# Design review: a nanobody against a Corynebacterium DUF3107 protein

The target is a DUF3107 domain-containing protein from Corynebacterium, possibly one domain of it, with this sequence: MQIKIGFTHNTRELQITSEKTQDEVLDQVRSFLADTNPAGTLELEGLKGTRHIVLREHVAYVEVGSASQGTVGFL

The starting binder is a 124-residue nanobody (VHH): QVQLQQSGGGLVQAGGSLRLSCAASGRTFSTYAMGWFRQAPGKEREFVGGILRANGRTTYADSVRGRFTISRDDAKATVYLQMNSLKPEDTAVYYCATFEILRVGGRLSAKRIWGQGTQVTVSS

Modelled complex:
């Protein structure tokens, strides 16, 4: 399952392929986006044990549910 | 749409205490986090502390840690900021804030919703 993160100061998206279910990721993302602490973080595990950490204040949006082939999933 | 109504505040001597309140309407308060920010004259708004809905976890800015406590009353959809051992540098307009999660297709983002602000003045 594909996760895309857009940033407030950068036009490139961070793309992560996750082994988690869509519902697990959505719950994690909702909690992250709702955090009022600008130093809040989101940590996502990608393939091959890679880990990605982003700061709340840098994130503009998170897209969840796309297949790795770029098919757009609507929730 | 959620709305935030603040109350409390006022003038207090250094070393004193005040409790601010932030009441939410338009949705259940227990769904989202609530935070407190402050803005002193001529300065940018800064984070003071926040509380998460899911586990009640609180976080605080270093400048207020140990002196300020955030609590909530889910039945009243209200979050409180208990300010103890107040200092003149705590003088500011205090704002509560929450987030409304926006979803367009598979994309999620958040819109911050602010309360109207409450003046706190700490005299030396």
């Amino acid at each position: 399952m594909q996760i895309k993160i857009g940033f407030t100061h950068n036009t490139r998206e961070l793309q992560i392929t996750s082994e988690k279910t869509q519902d697990e990721v959505l719950d994690q993302v909702r909690s992250f986006l709702a955090d009022t602490n600008p130093a809040g973080t989101l940590e996502l595990e990608g393939l091959k044990g890679t880990r990605h950490i982003v700061l709340r204040e840098h994130v503009a949006y998170v897209e969840v549910g796309s297949a790795s082939q770029g098919t757009v999933g609507f929730l | 749409q959620v709305q935030l109504q603040q109350s409390g505040g006022g003038l207090v001597q250094a070393g004193g205490s005040l409790r601010l309140s932030c009441a939410a309407s338009g949705r259940t308060f227990s769904t989202y986090a609530m935070g407190w920010f402050r803005q002193a004259p001529g300065k940018e708004r800064e984070f003071v502390g926040g509380i998460l809905r899911a586990n009640g976890r609180t976080t605080y800015a270093d400048s207020v840690r140990g002196r300020f406590t955030i609590s909530r009353d889910d039945a009243k959809a209200t979050v409180y900021l208990q300010m103890n051992s107040l200092k003149p540098e705590d003088t500011a307009v205090y704002y509560c804030a929450t987030f409304e999660i926006l979803r367009v297709g598979g994309r999620l983002s958040a819109k911050r919703i602010w309360g109207q602000g409450t003046q706190v003045t700490v005299s030396s």

The site on the target includes a helical face (Leu26, Arg30, Leu33 and Ala34), the loop from Asp35 to Pro38 that follows it, and a strand from Ala60 to Gly65. Glu13 and Ser66 lie in loops, and Arg56 in another helical segment.

All structures and binding effects here are computational predictions, with no experimental measurement behind them. Residues are numbered sequentially along each chain, not by an antibody scheme. Every mutation is in the binder, and each round is compared with the working design, the best one up to that point.

## The helical face and the strand

Round 1 makes Leu52Met in CDR2 and Ala110Ser in CDR3. The starting design has no dependable pose, so the old residues have no known contacts. Binding after the pair is predicted to improve, and this becomes the working design. Met52 rests against target Asp35, while Ser110 lies on target Leu33 and hydrogen-bonds to target Arg56. A flexible methionine and an added hydroxyl could each help seat the binder, but their contributions cannot be separated.

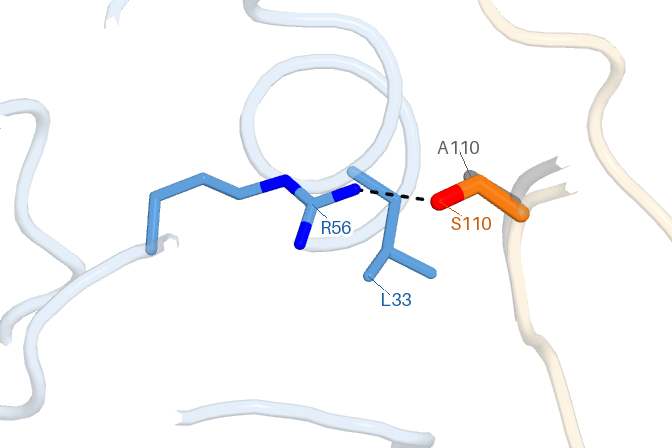
Ala110Ser beside target Leu33 and Arg56, with the old side chain gray, the new one orange and target residues blue, as in all the close-ups. Only one of the repeated predictions is pictured each time, with dashes for its possible hydrogen bonds; the discussion ignores those that don't recur across predictions.

Round 2 makes Ile101Ser in CDR3, where the isoleucine packs against target Leu33 and Ala34. The predicted outcome is a large loss of engagement, and Ile101 stays. The variant has no reliable pose. Serine is small and polar, so it probably leaves this hydrophobic patch of the helix uncovered.

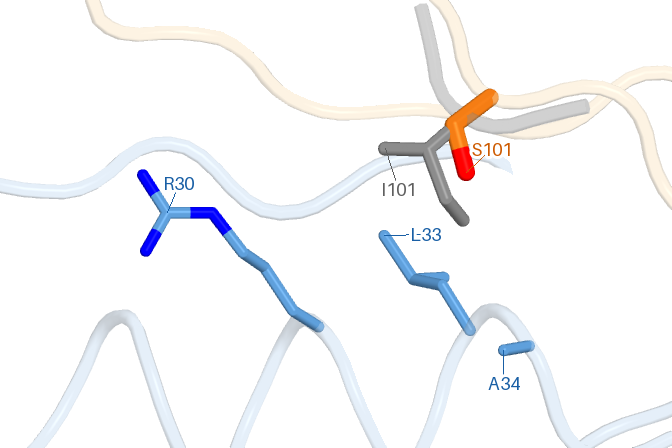
Ile101Ser with target Arg30, Leu33 and Ala34.

Round 3 makes Arg107Leu, also in CDR3. The arginine forms salt bridges with target Glu13 and Glu63 and lies against Tyr61 and Glu63 on the target's strand. Here the mutation sharply lowers predicted binding and is dropped. No convincing pose remains. Leucine keeps some nonpolar bulk but offers the glutamates no countercharge, which is the likely cost.

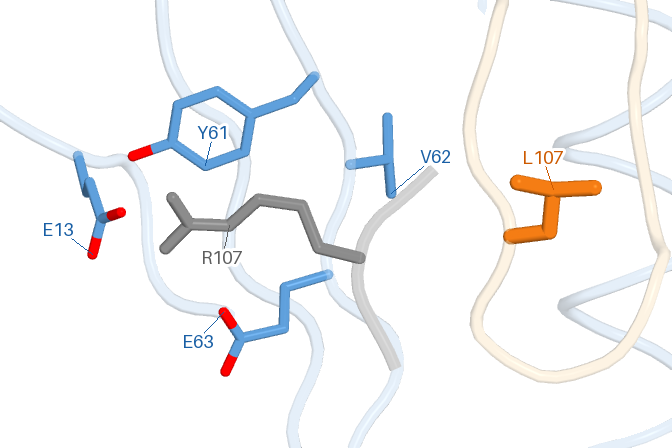
Arg107Leu laid onto the earlier design's pose, with target Glu13, Tyr61, Val62 and Glu63.

Round 4 makes Ser110Asp, replacing the serine that touches target Leu33 and bonds to target Arg56. The model shows a large regression from the working design, with no settled pose, so Ser110 is retained. An aspartate near an arginine looks attractive on paper. However, it would also put a charge against a leucine, and shedding water there may cost more than an ion pair returns.

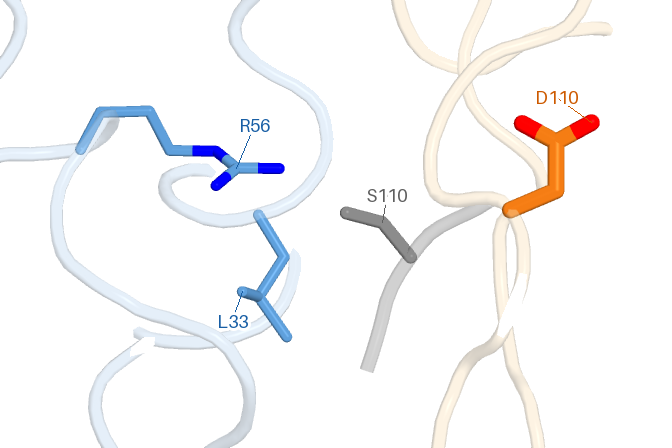
Ser110Asp laid onto the earlier design's pose, with target Leu33 and Arg56.

Round 5 makes Ile101Thr, returning to the contact with target Leu33 and Ala34. With threonine in the binder, predicted affinity falls steeply, and the mutation is discarded. The binder cannot be placed with confidence. Threonine keeps isoleucine's branching but is shorter and carries a hydroxyl, which suggests that the patch needs nonpolar surface as well as shape.

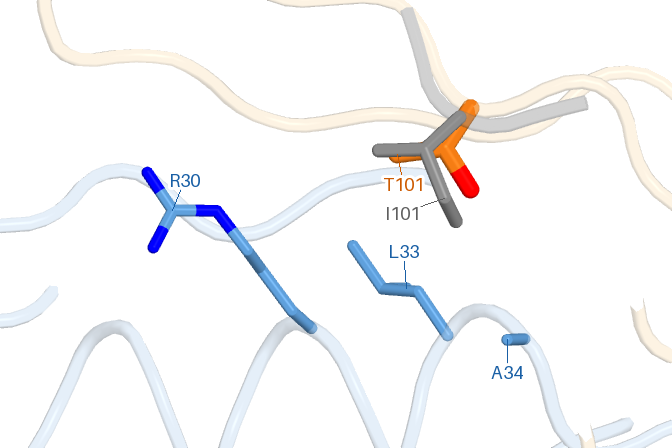
Ile101Thr with target Arg30, Leu33 and Ala34.

Round 6 combines Arg107Lys with Ser110Asn. The old residues hold the target's glutamate pair and its Leu33 and Arg56, respectively. The predicted effect is much weaker binding, and neither mutation is kept. The pose is again uncertain. Lysine preserves the charge but may not span both glutamates as arginine's broad guanidinium group does, and asparagine may crowd the space around position 110. Either could account for the loss.

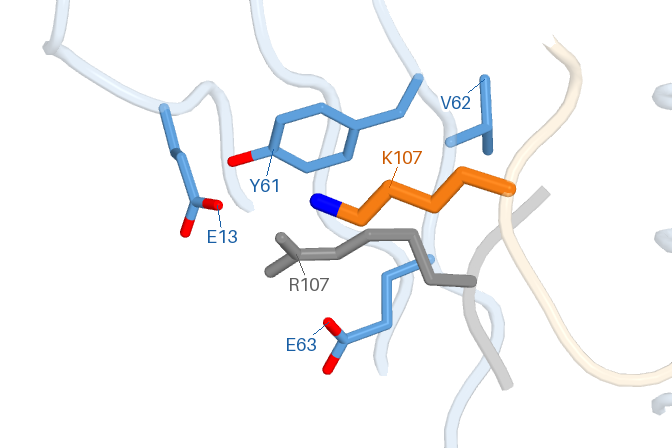
Arg107Lys laid onto the earlier design's pose, with target Glu13, Tyr61, Val62 and Glu63.

Round 7 combines Arg107Phe with Ser110Trp, exchanging the same salt-bridging arginine and hydrogen-bonding serine for aromatics. Modelled binding is greatly reduced, and the working design stands. No trustworthy pose emerges. The pair removes a charge and puts the largest side chain where a small one sat, so both lost salt bridges and crowding are plausible causes.

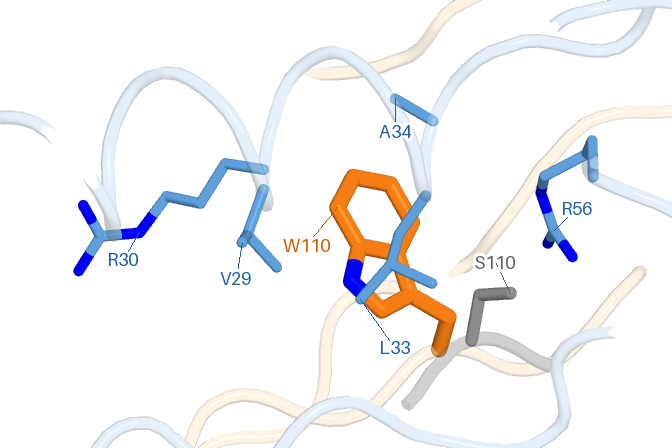
Ser110Trp laid onto the earlier design's pose, with target Val29, Arg30, Leu33, Ala34 and Arg56.

## The helix end and the glutamate pair

Round 8 makes Ala33Met in CDR1 and Phe99Leu in CDR3. The binder's Ala33 only grazes target Ala34 and Thr36, while Phe99 lies against target Ala34, Asp35 and Thr36. The computed outcome is a loss, and both mutations are set aside. The variant has no secure pose. Methionine may be too large for the gap, or leucine may cover the end of the helix less well than the ring does.

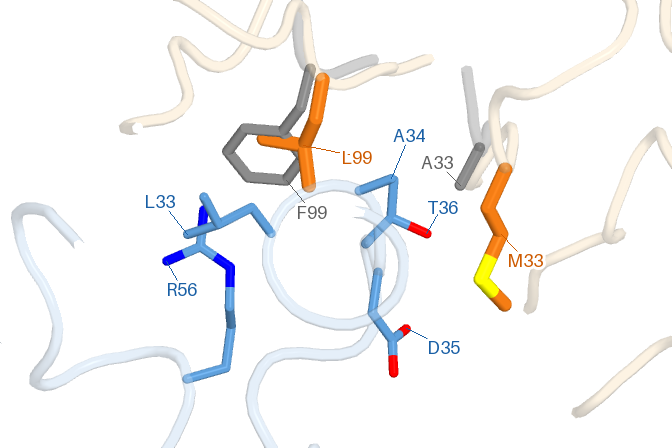
Phe99Leu and Ala33Met with target Leu33, Ala34, Asp35, Thr36 and Arg56.

Round 9 makes Arg107Phe alone, at the position that pairs with target Glu13 and Glu63 and touches Tyr61. Here the mutation lowers predicted binding, so the arginine stays. There is no clear pose, and any ring contact with the tyrosine apparently fails to replace the salt bridges. The loss is milder than in round 7, which hints that Trp110 carries a cost of its own.

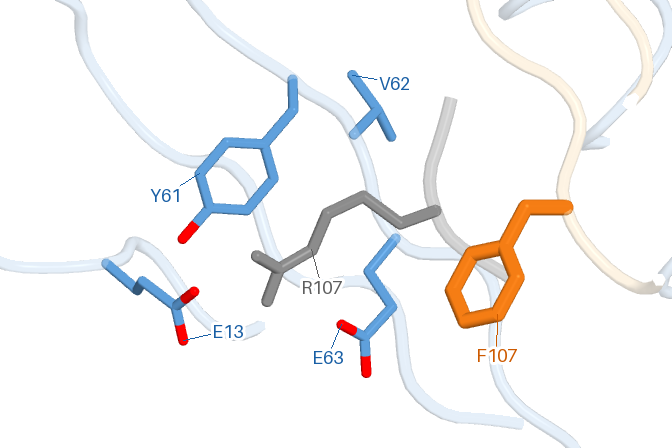
Arg107Phe laid onto the earlier design's pose, with target Glu13, Tyr61, Val62 and Glu63.

Round 10 makes Arg107Tyr, replacing the same partner of the target's glutamates. This is a predicted regression from the working design and is not adopted. The binder's position is unresolved. Tyrosine could donate a hydrogen bond to a carboxylate, but a neutral hydroxyl seems a poor substitute for a positive charge between acidic residues.

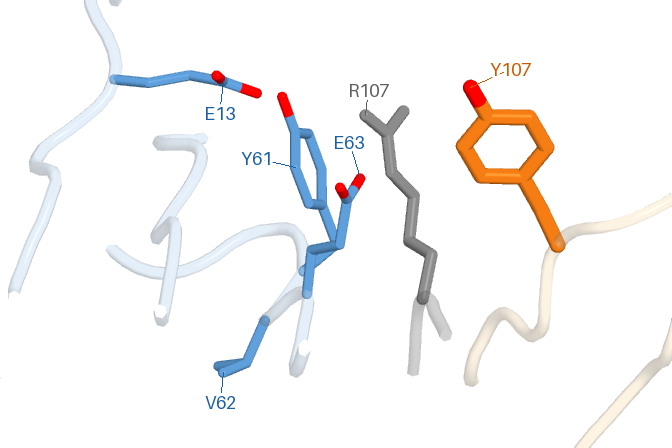
Arg107Tyr laid onto the earlier design's pose, with target Glu13, Tyr61, Val62 and Glu63.

Round 11 makes Ala97Ile and Ser110Met, both in CDR3. Ala97 just brushes target Thr36, and Ser110 contacts target Leu33 and Arg56. With these in the binder, expected affinity falls, and both are dropped. No firm pose is found. Both add bulk where small residues approach the target, and isoleucine could also disturb the base of CDR3, but neither can be singled out.

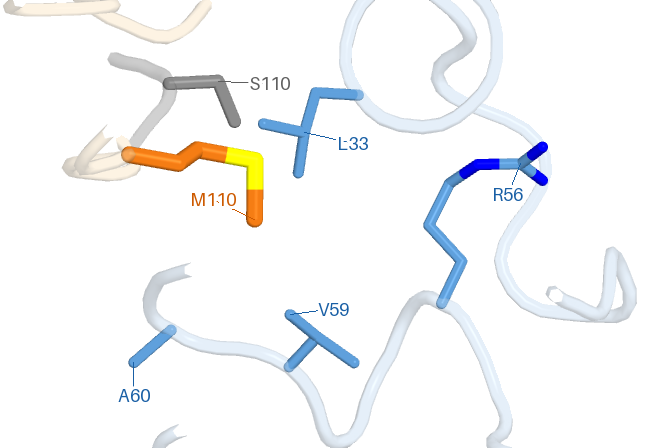
Ser110Met with target Leu33, Arg56, Val59 and Ala60.

Round 12 combines Ile101Ser with Leu108Gly in CDR3. Ile101 covers target Leu33 and Ala34, while Leu108 packs against target Leu26 and makes a backbone hydrogen bond with target Val62. Binding is predicted to become much weaker, and the pair is rejected. The variant lacks a dependable pose. Glycine would remove packing and might loosen the backbone pairing, but Ile101Ser alone already gives a large loss, so little can be concluded about position 108.

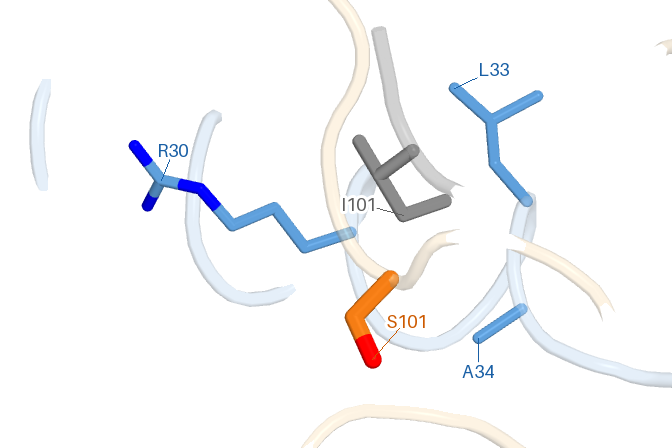
Ile101Ser laid onto the earlier design's pose, with target Arg30, Leu33 and Ala34.

## Charged residues around the helix and strand

Round 13 makes Tyr32Arg in CDR1 and Arg103Ser in CDR3. Tyr32 has no consistent contact with the target, and Arg103 sits close to the like charge of target Arg30. Predicted binding improves, and both mutations enter the working design. Neither new residue makes a lasting target contact. Relief of repulsion from target Arg30 is a reasonable explanation, though Arg103Ser is not tested alone.

Elsewhere, the binder's framework Phe47 loses its packing on target Thr36, and Ser110 loses its hydrogen bond to target Arg56. That bond therefore appears dispensable.

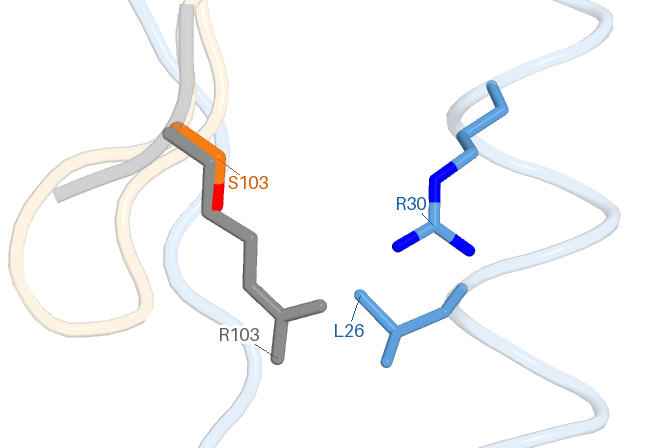
Arg103Ser with target Leu26 and Arg30.

Round 14 makes Ile101Arg and Ser110Gly. Ile101 still packs against target Leu33 and Ala34, while Ser110 now only skims target Leu33 and Ala60. The modelled outcome is a large loss, and neither mutation is carried forward. There is no reliable pose. Arginine would put a charge on the hydrophobic patch and near target Arg30, which fits the other losses at position 101, although glycine's flexibility may also contribute.

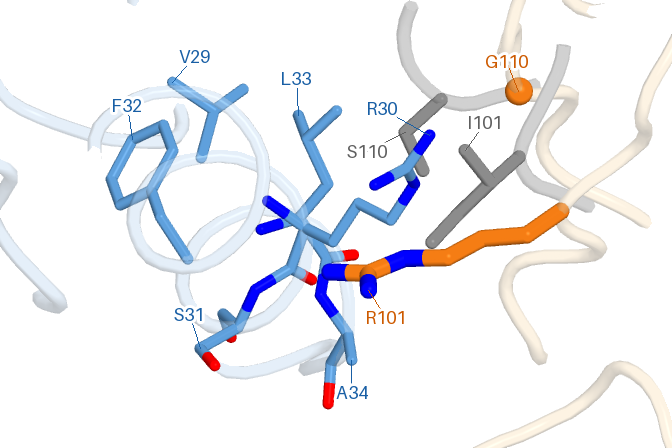
Ile101Arg and Ser110Gly laid onto the earlier design's pose, with target Val29, Arg30, Ser31, Phe32, Leu33 and Ala34.

Round 15 makes Arg107Ile. In this working design the arginine still bridges target Glu13 and Glu63 and rests on Tyr61. Here the mutation greatly lowers computed binding, and Arg107 remains. No convincing pose survives. As with leucine, phenylalanine and tyrosine, the simplest reading is that a neutral side chain leaves the acidic pair without its partner.

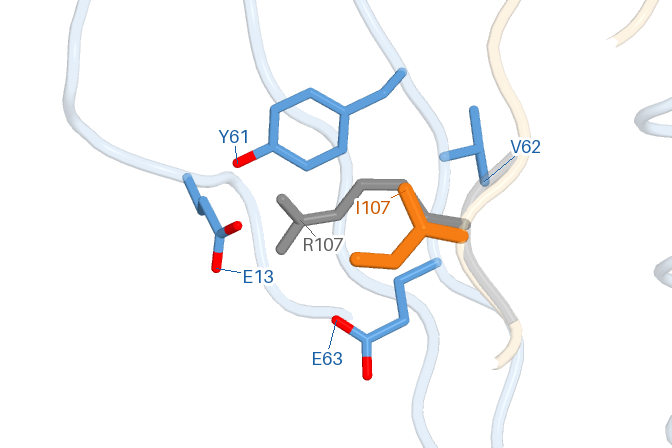
Arg107Ile with target Glu13, Tyr61, Val62 and Glu63.

Round 16 makes Ala33Arg, where the binder's alanine lightly touches target Ala34, Asp35 and Thr36. The result is a predicted regression from the working design, so the alanine is kept. Arg33 does pack against target Ala34 and Asp35 and forms a salt bridge with Asp35, and Ser110 regains its bond to target Arg56.

However, Met52 loses its contact with target Asp35, Gly106 its backbone bond with target Val64, and Leu108 its packing on target Val29. The long side chain seems to shift the binder, gaining a local salt bridge at the expense of the wider fit.

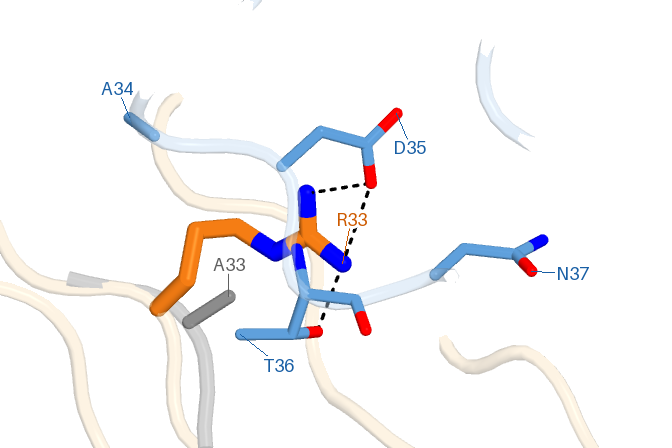
Ala33Arg with target Ala34, Asp35, Thr36 and Asn37.

## The target's exposed backbone

Round 17 makes Gly106Lys in CDR3, where the glycine forms a backbone hydrogen bond with target Val64. With lysine in the binder, predicted affinity rises, and the mutation joins the working design. Lys106 keeps the backbone bond and adds packing against target Gly65. That added surface, perhaps with a less flexible backbone, probably explains the gain. No salt bridge appears, so the charge has no evident role.

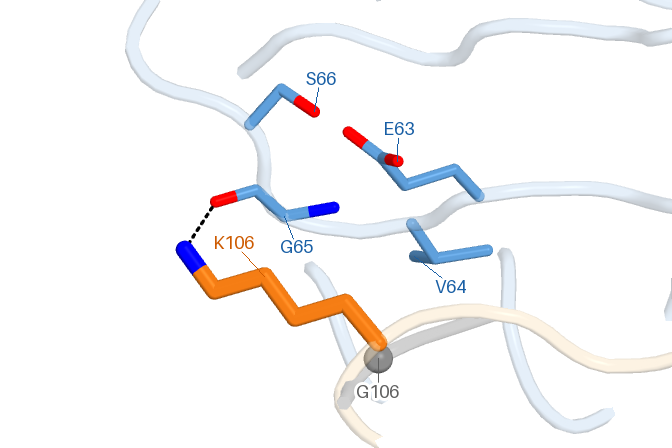
Gly106Lys with target Glu63, Val64, Gly65 and Ser66.

Round 18 makes Phe99Asn, replacing a ring that lies against target Ala34 and Asp35. The predicted effect is much stronger binding, and the mutation is kept. Asn99 still touches target Ala34 and now hydrogen-bonds to the backbone of target Leu33 and Asp35. The binder's Ile101 also gains packing against target Arg30.

Backbone groups at the end of a helix often lack hydrogen-bond partners. A compact amide can supply them, which neither phenylalanine nor the leucine of round 8 can do, and its smaller size may let CDR3 settle closer.

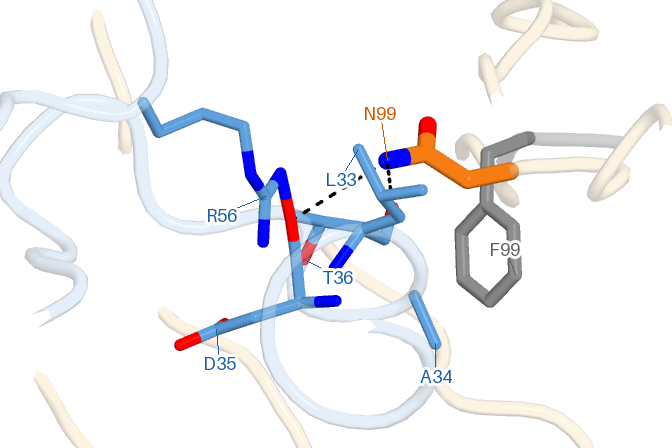
Phe99Asn with target Leu33, Ala34, Asp35, Thr36 and Arg56.

## The assembled interface

The best design overall comes from round 18 and carries Tyr32Arg, Leu52Met, Phe99Asn, Arg103Ser, Gly106Lys and Ala110Ser. It is predicted to bind far better than the starting nanobody, and its interface is modelled with confidence.

Its sequence is: QVQLQQSGGGLVQAGGSLRLSCAASGRTFSTRAMGWFRQAPGKEREFVGGIMRANGRTTYADSVRGRFTISRDDAKATVYLQMNSLKPEDTAVYYCATNEILSVGKRLSSKRIWGQGTQVTVSS

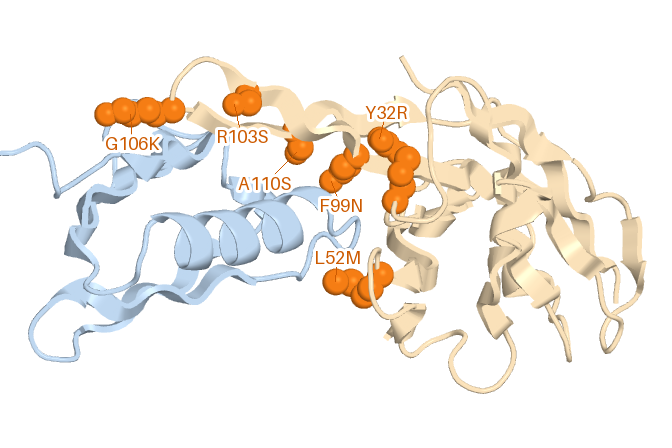
The whole final complex, with the target pale blue, the binder pale orange and the side chains that differ from the start as orange spheres.

## What this target wants

The predictions favor a binder whose CDR3 engages the strand and the helix together. Along the strand, they favor arginine at binder position 107, pairing with target Glu13 and Glu63 and lying on Tyr61. On either side of it, Lys106 and Leu108 make backbone bonds to target Val64 and Val62. Lys106 also covers target Gly65, and Ser109 rests on target Tyr61.

On the helix, they favor a hydrophobic residue at binder position 101, where isoleucine packs against target Arg30 and Leu33, and a small, neutral serine at 110. At 99 they favor asparagine, which bonds to the backbone where the helix ends. Around that end, the binder's small Ala33 touches target Ala34, Met52 lies on target Asp35, Arg112 bonds to the backbone of target Thr36, and Phe47 covers target Asn37 and Pro38.

The predictions disfavor neutral replacements at binder position 107, small polar residues at 101, aspartate at 110 and arginine at 33. On evidence from paired mutations only, they also argue against bulk at 110 and positive charge near target Arg30. A new salt bridge is not expected to help if it costs the backbone pairing and packing elsewhere.